The target is an FeS cluster biogenesis domain-containing protein from Actinomycetota.

Target sequence: MDTDTAVLTVTPKAARKAHALAEKEGRPDAALRLRVVAGGCSGFSYELSFTDAPEPDDHVIEVEGFRVLVDPRSAPIVRGSTLEFNDALLGGGLKVLNPQATHECACGESFSI

Starting nanobody, numbered sequentially along the chain rather than by an antibody scheme: QVQLVESGGGLVRTGGSLRLSCAASGSISYRSSIKWYRQAPGLQREWIATIFRKRPATYASSVEGRFTGSRENEETVYLYLNNLEPEDTAVYYCEVFSPSSDEDYWGQGTQVTVSS

Here is the predicted structure of the unmutated complex.
């Protein structure tokens, strides 16, 4: 029985690409914050942003020295998700694969549980 | 347009120490984190350290406490390898991302061999 499910799994490729994006923005020391926000046609959306200021209660996922942060409110909603990088020319980039999501908007930018 | 050169590898005995360096040339360097990887024969490349510009370096658990990274200046980073063990035998690489070219750059590697 699995009594602990990780809040978020971050692939090494996603961590490297996120770090590269932070460096491209001139913020090589920043972490990536994943936050679930209200919005979109299905009720929730993911928000990815860079921050230099982790909060004490953040869940911290560190891969190859790069930190991804999930705030306590977002953690239960994303628990078990994977942050990956999709190489597709259209629609590619950093993606959250959330096994708890039961619906996604036709545009692919929002979800519900 | 960016070149990375690792140096400082060699043959040492168990318990010995080495200092590796990674020198970057070109337009990239002073804003980027520099990462260290190693690859032992027949194994996958392993991340071992990230040397940040402003925050403390981070390390893989396999080397934490024995390896120390530091930034000498905007183009040169060191990795101090202490208390070396035969399992540390590998080619050591540095890697940097260039925002201007949107590409990762790797050095050619420097061999570290630890004898018993």
């Amino acid at each position: 029985m699995d009594t602990d499910t990780a809040v978020l799994t971050v692939t090494p490729k996603a961590a490297r690409k996120a770090h590269a994006l932070a460096e491209k923005e001139g913020r090589p020391d920043a972490a990536l914050r994943l936050r679930v926000v209200a919005g979109g046609c299905s009720g929730f959306s993911y928000e990815l942003s860079f921050t230099d200021a982790p909060e004490p209660d953040d869940h911290v996922i560190e891969v190859e020295g790069f930190r991804v942060l999930v705030d306590p409110r977002s953690a239960p909603i994303v628990r078990g998700s994977t942050l990956e990088f999709n190489d597709a020319l259209l629609g590619g980039g950093l993606k959250v694969l959330n096994p708890q999501a039961t619906h996604e908007c036709a545009c692919g930018e929002s979800f519900s549980i | 347009q960016v070149q990375l050169v690792e140096s400082g590898g060699g043959l040492v005995r168990t318990g010995g120490s080495l200092r590796l360096s990674c020198a970057a040339s070109g337009s990239i360097s002073y804003r980027s984190s520099i990462k260290w990887y190693r690859q032992a024969p027949g194994l996958q490349r392993e991340w071992i350290a990230t040397i940040f510009r402003k925050r403390p370096a981070t390390y893989a658990s396999s080397v934490e406490g024995r390896f120390t990274g530091s930034r000498e200046n905007e183009e040169t980073v060191y990795l101090y390898l202490n208390n070396l063990e035969p399992e540390d035998t590998a080619v050591y690489y540095c890697e940097v991302f260039s925002p201007s070219s949107d590409e990762d750059y790797w050095g050619q590697g420097t061999q570290v061999t630890v004898s018993s």

Every structure and outcome here is a computed prediction, and none has been confirmed by experiment.

Should we expect changing the binder's arginine 31 to tyrosine, threonine 50 to tyrosine and arginine 55 to valine to leave binding intact?

Result: No, predicted binding is far worse, and the starting design remains the running best. In CDR2, Thr50 hydrogen bonds to the backbone of the target's Glu64, and Arg55 rests against its Asp29 and Arg67. Arg31, in CDR1, only grazes the target's Pro28. The mutant cannot be placed reliably, so no single substitution can be blamed.

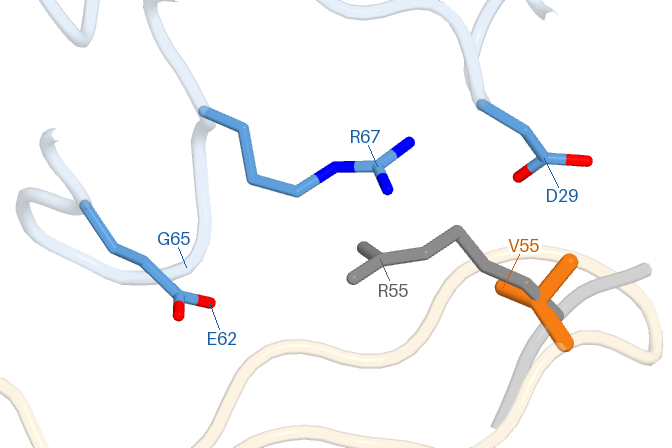
Arginine 55 to valine, overlaid on the earlier pose, with the old side chain gray, the new one orange and the target's Asp29, Glu62, Gly65 and Arg67 blue. These views use one predicted model apiece and draw its polar contacts as dashes; the description keeps to bonds found in a majority of the models.

How does threonine 50 to arginine, alone, compare with the running best?

Result: It is predicted to underperform badly, with no dependable pose. Threonine's short hydroxyl-bearing side chain reaches the backbone of the target's Glu64. A long, charged arginine probably cannot fit that close approach.

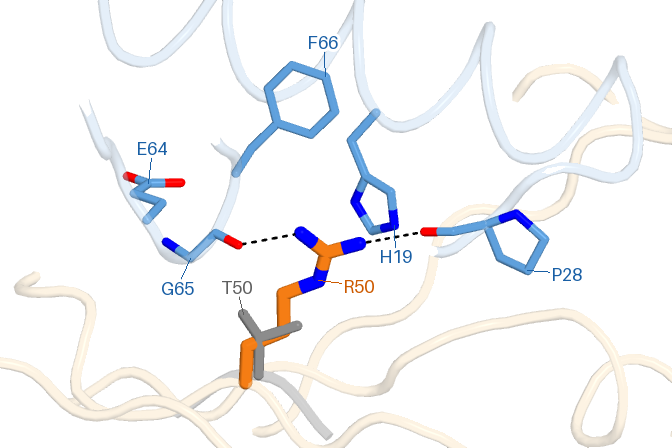
Threonine 50 to arginine, near the target's His19, Glu64 and Gly65.

Will the model bind the target less tightly after arginine 53 to valine?

Result: No, more tightly, and this mutant becomes the running best. Arg53, in CDR2, only brushes the target's Asp29. Val53 packs against the target's Pro28, and the binder's backbone at both 53 and 55 now hydrogen bonds to Asp29. A compact hydrophobic side chain suits a proline ring and may let the two loops settle closer.

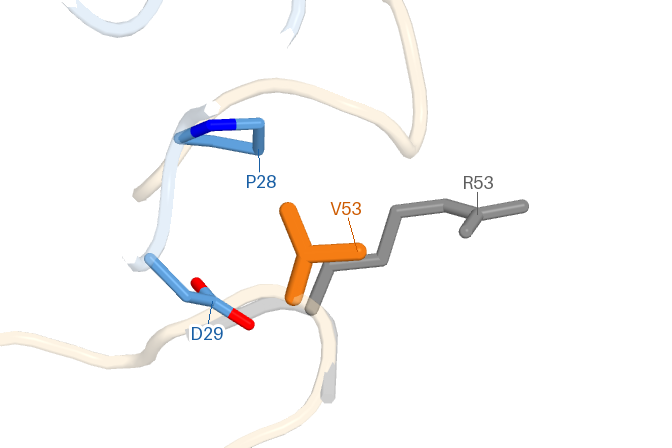
Arginine 53 to valine, beside the target's Pro28 and Asp29.

What do phenylalanine 52 to tyrosine, valine 53 to lysine and lysine 54 to histidine do to complex formation?

Result: It is predicted to be strongly disfavoured, and no trustworthy pose emerges. In the running best, Phe52 lies against the target's His19, Asp29 and Gly65, while the backbone at 53 and 54 bonds to Asp29. Lysine puts a long, charged side chain back where valine helps, though any of the three substitutions could be responsible.

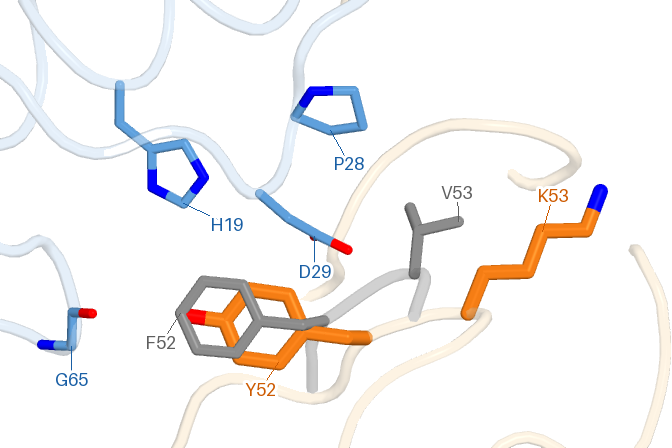
Phenylalanine 52 to tyrosine and valine 53 to lysine, overlaid on the earlier pose near the target's His19, Pro28, Asp29 and Gly65.

Is lysine 54 to arginine worth making?

Result: Not for binding; little change is expected, and it is not kept. Both residues bond to the target's Asp29 through their backbone, which plausibly explains why one positive side chain serves as well as the other.

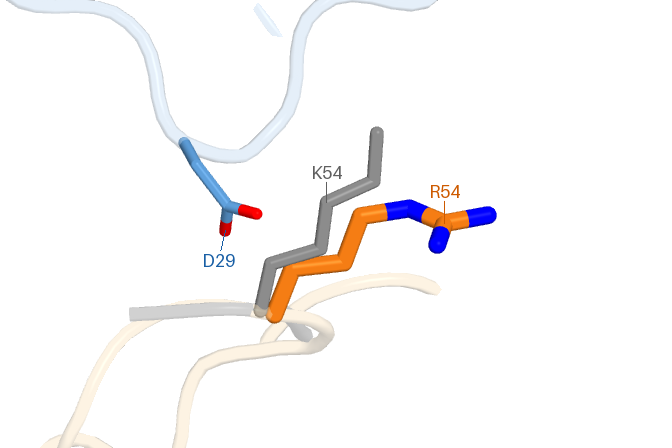
Lysine 54 to arginine, beside the target's Asp29.

With arginine 31 to lysine, isoleucine 34 to methionine and aspartate 104 to tyrosine, would the binder lose grip?

Result: No, its predicted grip tightens, and all three carry forward. Asp104, in CDR3, has no lasting contact, whereas Tyr104 lies along the target's helical Arg16 and hydrogen bonds to its backbone. Arg16 also gains a hydrogen bond from the binder's Tyr37 and a salt bridge with its Glu95. Lys31 and Met34 make no steady contact, so the tyrosine is the likeliest contributor, though it is not tested alone.

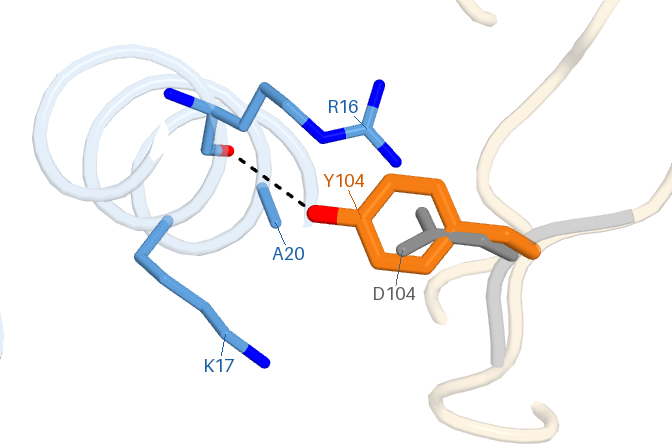
Aspartate 104 to tyrosine, near the target's Arg16, Lys17 and Ala20.

Should we expect serine 33 to proline, phenylalanine 52 to isoleucine and arginine 55 to glutamine to change binding?

Result: Yes, predicted binding is much worse, with no reliable placement. Ser33, in CDR1, hydrogen bonds to the target's His19 and Glu23, also using its backbone for the latter. Proline has neither a hydroxyl nor a backbone NH to offer. That could be costly, but two CDR2 residues that touch the target's Asp29 change as well.

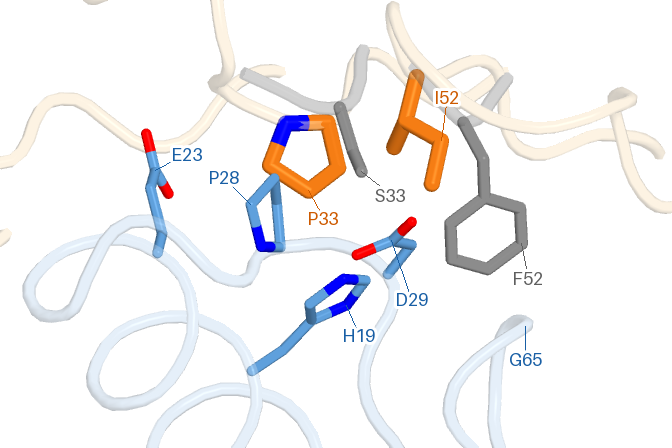
Serine 33 to proline and phenylalanine 52 to isoleucine, near the target's His19, Glu23, Asp29 and Gly65.

How does phenylalanine 97 to proline measure up against the running best?

Result: It is predicted to fall far short. Phe97, in CDR3, covers Ala20 and Lys24 on the target's helix, while Pro97 meets Glu23 instead. The binder's Pro99 loses its packing on Glu23 and Lys24, and its Asp102 switches salt bridges from Lys24 to Lys17. Even with a new bridge from the binder's Lys35 to the target's Glu64, losing the ring and constraining the backbone seems to unseat CDR3.

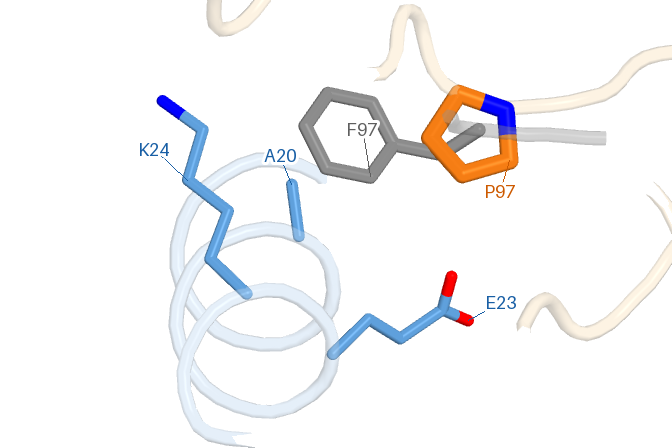
Phenylalanine 97 to proline, against the target's Ala20, Glu23 and Lys24.

Is the target held less tightly in the model after phenylalanine 52 to glycine, threonine 58 to serine and tyrosine 104 to aspartate?

Result: No, about equally tightly, and the running best stands. Gly52 gives up the ring's packing, and Asp104 loses the target's Arg16, as do the binder's Tyr37 and Glu95. In return, Ser58 in CDR2 hydrogen bonds to the target's Glu62, which threonine only skims, and the binder's Lys35 packs on the target's His19. These gains may offset the losses, but the contacts hardly explain so even a result.

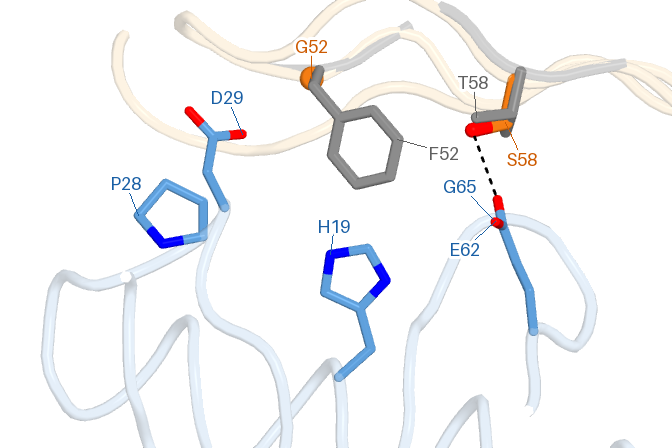
Phenylalanine 52 to glycine and threonine 58 to serine, near the target's His19, Asp29, Glu62 and Gly65.

What happens to complex formation with lysine 54 to arginine, threonine 58 to serine and serine 100 to aspartate?

Result: It is predicted to be favoured, and this mutant is the new running best. Ser58 again bonds to the target's Glu62, perhaps because its hydroxyl turns more freely without threonine's methyl group. Arg54 keeps its backbone bond, position 100 in CDR3 stays out of steady contact, and the binder's Ser33 loses its side-chain bond to the target's Glu23. Serine 58 is the most visible gain, but the credit belongs to the set.

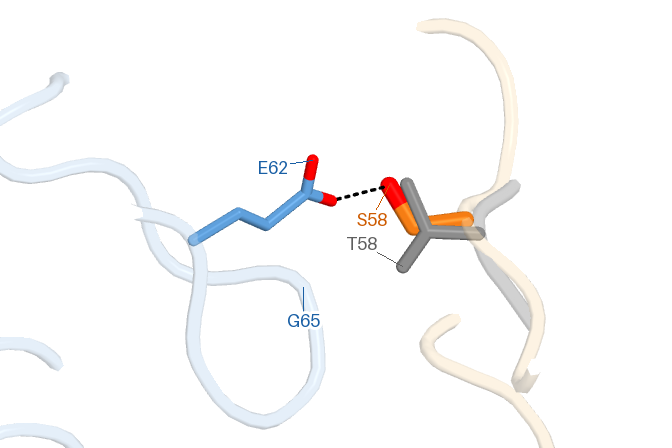
Threonine 58 to serine, beside the target's Glu62 and Gly65.

Are serine 29 to glycine, tyrosine 30 to glycine and serine 101 to glutamate worth making in the binder?

Result: Not for binding; the prediction is about the same, and they are left behind. Only Tyr30 reaches the target, grazing Pro28, and none of the replacements makes a steady contact. These CDR1 and CDR3 positions appear to lie outside the working interface.

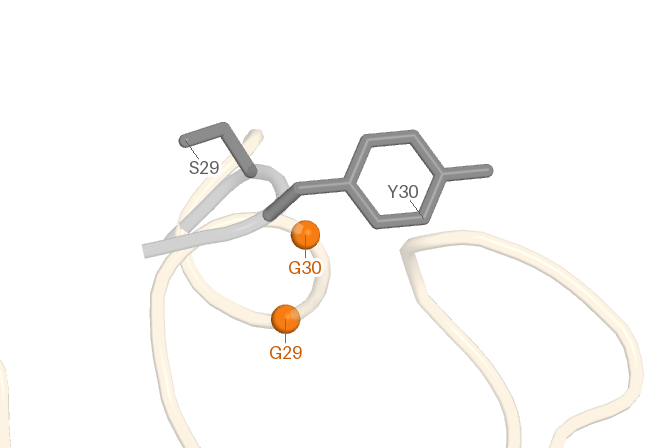
Tyrosine 30 to glycine and serine 29 to glycine, with no target residue near enough to draw.

Would arginine 54 to tyrosine, arginine 55 to lysine and glutamate 95 to proline loosen the binder's grip?

Result: Yes, greatly in the prediction, which settles on no convincing pose. Both arginines bond to the target's Asp29 through their backbone, and Glu95, at the base of CDR3, pairs with its Arg16. Proline removes that negative charge and may distort the backbone, but its effect cannot be separated from the CDR2 changes.

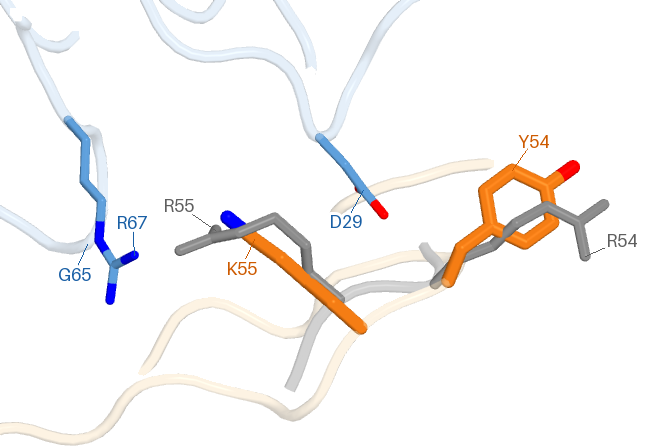
Arginine 55 to lysine and arginine 54 to tyrosine, near the target's Asp29, Gly65 and Arg67.

Should binding stay intact after arginine 55 to leucine, proline 99 to threonine and aspartate 102 to glutamate?

Result: No, it is predicted to worsen. Leu55 keeps the contacts with the target's Asp29 but leaves its Arg67, shedding some packing along with a like-charge pairing. Thr99 still packs on the target's Glu23 and Lys24, and Glu102 keeps the salt bridge to Lys24. The binder's Phe52 slips off the target's His19, but otherwise the contacts say little about the decline.

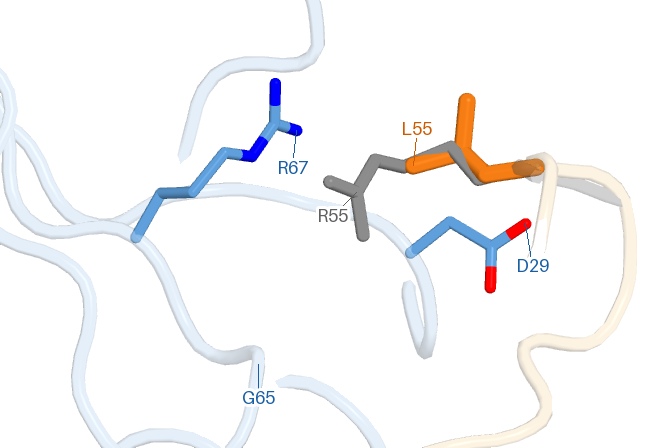
Arginine 55 to leucine, near the target's Asp29, Gly65 and Arg67.

How does a mutant with threonine 50 to leucine, glutamate 95 to tyrosine and aspartate 102 to threonine compare with the running best?

Result: It is predicted to do far worse and cannot be positioned with confidence. Leucine has no hydroxyl for the backbone of the target's Glu64, and the other substitutions remove the acids that pair with its Arg16 and Lys24. Three polar anchors go at once, and any might matter.

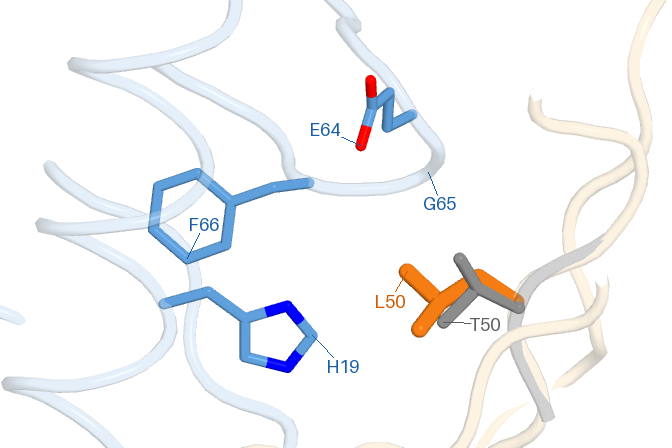
Threonine 50 to leucine, overlaid on the earlier pose near the target's His19, Glu64 and Gly65.

Will modelled binding be less tight after threonine 50 to isoleucine, aspartate 102 to glycine and tyrosine 104 to asparagine?

Result: Yes, far less, again without a credible pose. Isoleucine branches like threonine but is larger and cannot hydrogen bond through its side chain. Glycine cannot pair with the target's Lys24, and asparagine lacks a ring to lay on its Arg16. An earlier mutant tolerates losing Tyr104, so suspicion leans toward the other two.

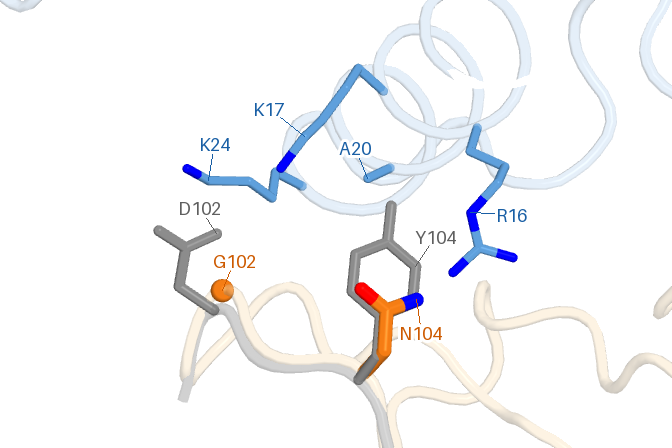
Tyrosine 104 to asparagine and aspartate 102 to glycine, overlaid on the earlier pose near the target's Arg16, Lys17, Ala20 and Lys24.

How does complex formation respond to phenylalanine 52 to leucine, proline 99 to alanine and tyrosine 104 to glycine?

Result: It is predicted to be heavily disfavoured. Leu52 only skims the target's His19 and Gly65, Ala99 scarcely reaches its Lys24, and Gly104 leaves its Arg16. The binder's Phe97 also loses Lys24, although its Ser33 regains a bond to the target's Glu23. Thinning the packing in several places at once probably explains the drop.

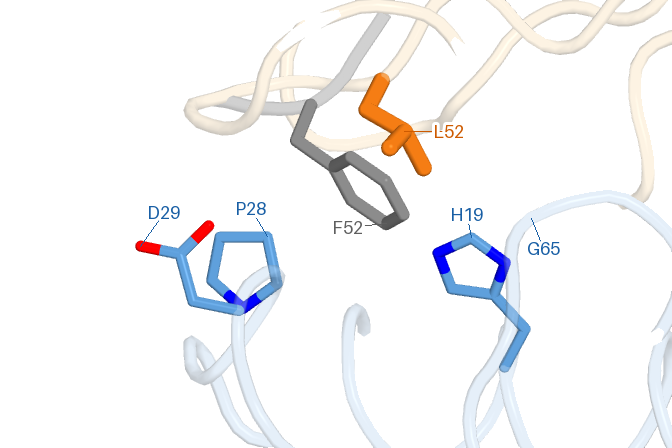
Phenylalanine 52 to leucine, near the target's His19, Asp29 and Gly65.

Is it worth changing tyrosine 30 to alanine, phenylalanine 52 to glycine and alanine 57 to proline?

Result: Not for binding; little change is expected, and the running best stays. Ala30 and Pro57 make no steady contact. Gly52 again gives up the ring's packing, and the binder's Arg55 loses its bond to the target's Asp29. Meanwhile the binder's Lys35 bonds to the target's His19, and Thr50 replaces Trp47 against its Gly65. Neighbours may compensate when glycine leaves them room.

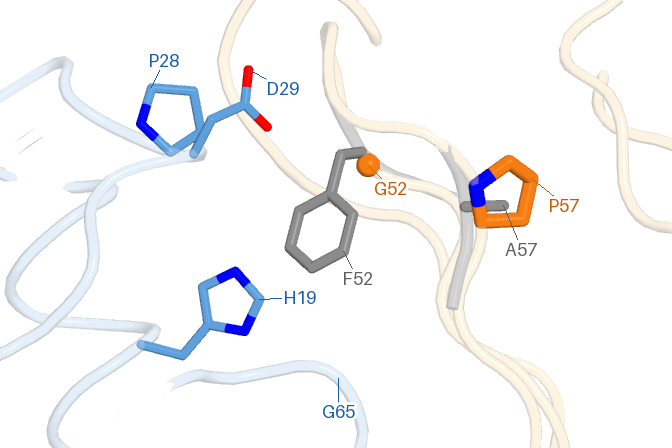
Phenylalanine 52 to glycine and alanine 57 to proline, near the target's His19, Pro28, Asp29 and Gly65.

If lysine 31 to glutamate, valine 53 to glutamate and serine 58 to threonine were made, would the binder lose grip?

Result: Yes, its predicted grip loosens sharply. Glu53 barely reaches the target's Pro28 and Asp29, the backbone bonds from 53 and 55 to Asp29 vanish, and Thr58 loses the bond to the target's Glu62. Glu31 packs on Pro28 and a few contacts form along the target's helix, but these do not make up for it. An acid beside Asp29 may be repelled, though that substitution is not isolated.

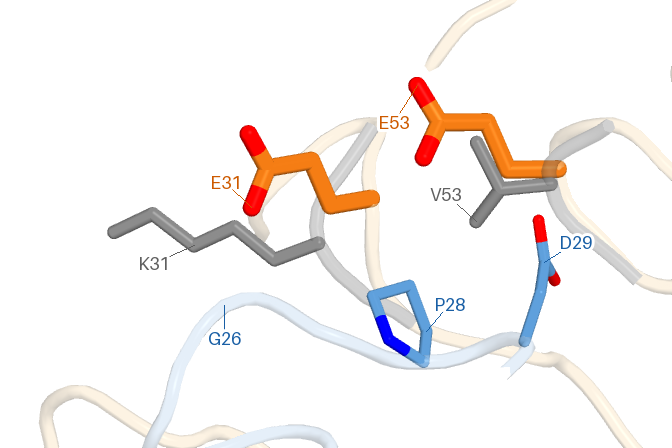
Valine 53 to glutamate and lysine 31 to glutamate, near the target's Pro28 and Asp29.

Should we expect threonine 50 to histidine, phenylalanine 52 to alanine and tyrosine 104 to aspartate to preserve binding or change it?

Result: They are predicted to change it, much for the worse. His50 packs on the target's Gly65 and bonds to that backbone instead of Glu64's. Ala52 and Asp104 only graze the target's Asp29 and Arg16, respectively, and the binder's Arg55 loses its bond to Asp29. An earlier mutant holds level with glycine at 52 and aspartate at 104, which points tentatively to the histidine.

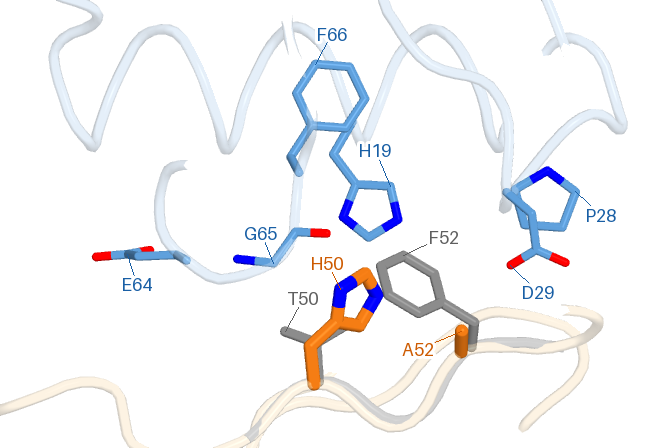
Threonine 50 to histidine and phenylalanine 52 to alanine, near the target's His19, Asp29, Glu64 and Gly65.

The best design overall carries arginine 31 to lysine, isoleucine 34 to methionine, arginine 53 to valine, lysine 54 to arginine, threonine 58 to serine, serine 100 to aspartate and aspartate 104 to tyrosine. It is predicted to bind far better than the start, with a confidently modelled interface.

Its sequence: QVQLVESGGGLVRTGGSLRLSCAASGSISYKSSMKWYRQAPGLQREWIATIFVRRPASYASSVEGRFTGSRENEETVYLYLNNLEPEDTAVYYCEVFSPDSDEYYWGQGTQVTVSS

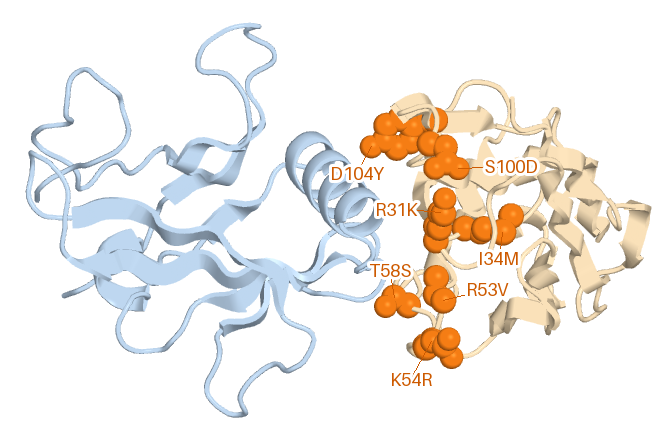
The final complex, with the target pale blue, the binder pale orange and the side chains that differ from the start shown as orange spheres.

What, then, does this target want from a binder? Along the target's helix, the predictions favour an aromatic Phe97 on Ala20 and Lys24, Pro99 beside it, and a small polar Ser33 for His19 and Glu23. The binder's acids at 95 and 102 answer the target's Arg16 and Lys24, and Tyr104 on Arg16 looks helpful without being indispensable.

At the target's loops, they favour a compact hydrophobic Val53 on Pro28, backbone bonds from binder positions 53 to 55 to Asp29, and Thr50 on the backbone of Glu64. The binder's Lys35, Tyr37 and Trp47 also gather around Glu64, while its Ser58 reaches the target's strand at Glu62. Binder position 52 accepts phenylalanine or, in two mutants, glycine, and position 54 accepts lysine or arginine. Positions 29, 30 and 101 appear forgiving.

The predictions argue most directly against arginine at binder position 50 and proline at 97. Every other larger residue tried at 50, charged residues at 53, and replacements for Arg55 or Glu95 also fare poorly, although most of that evidence comes from combined substitutions.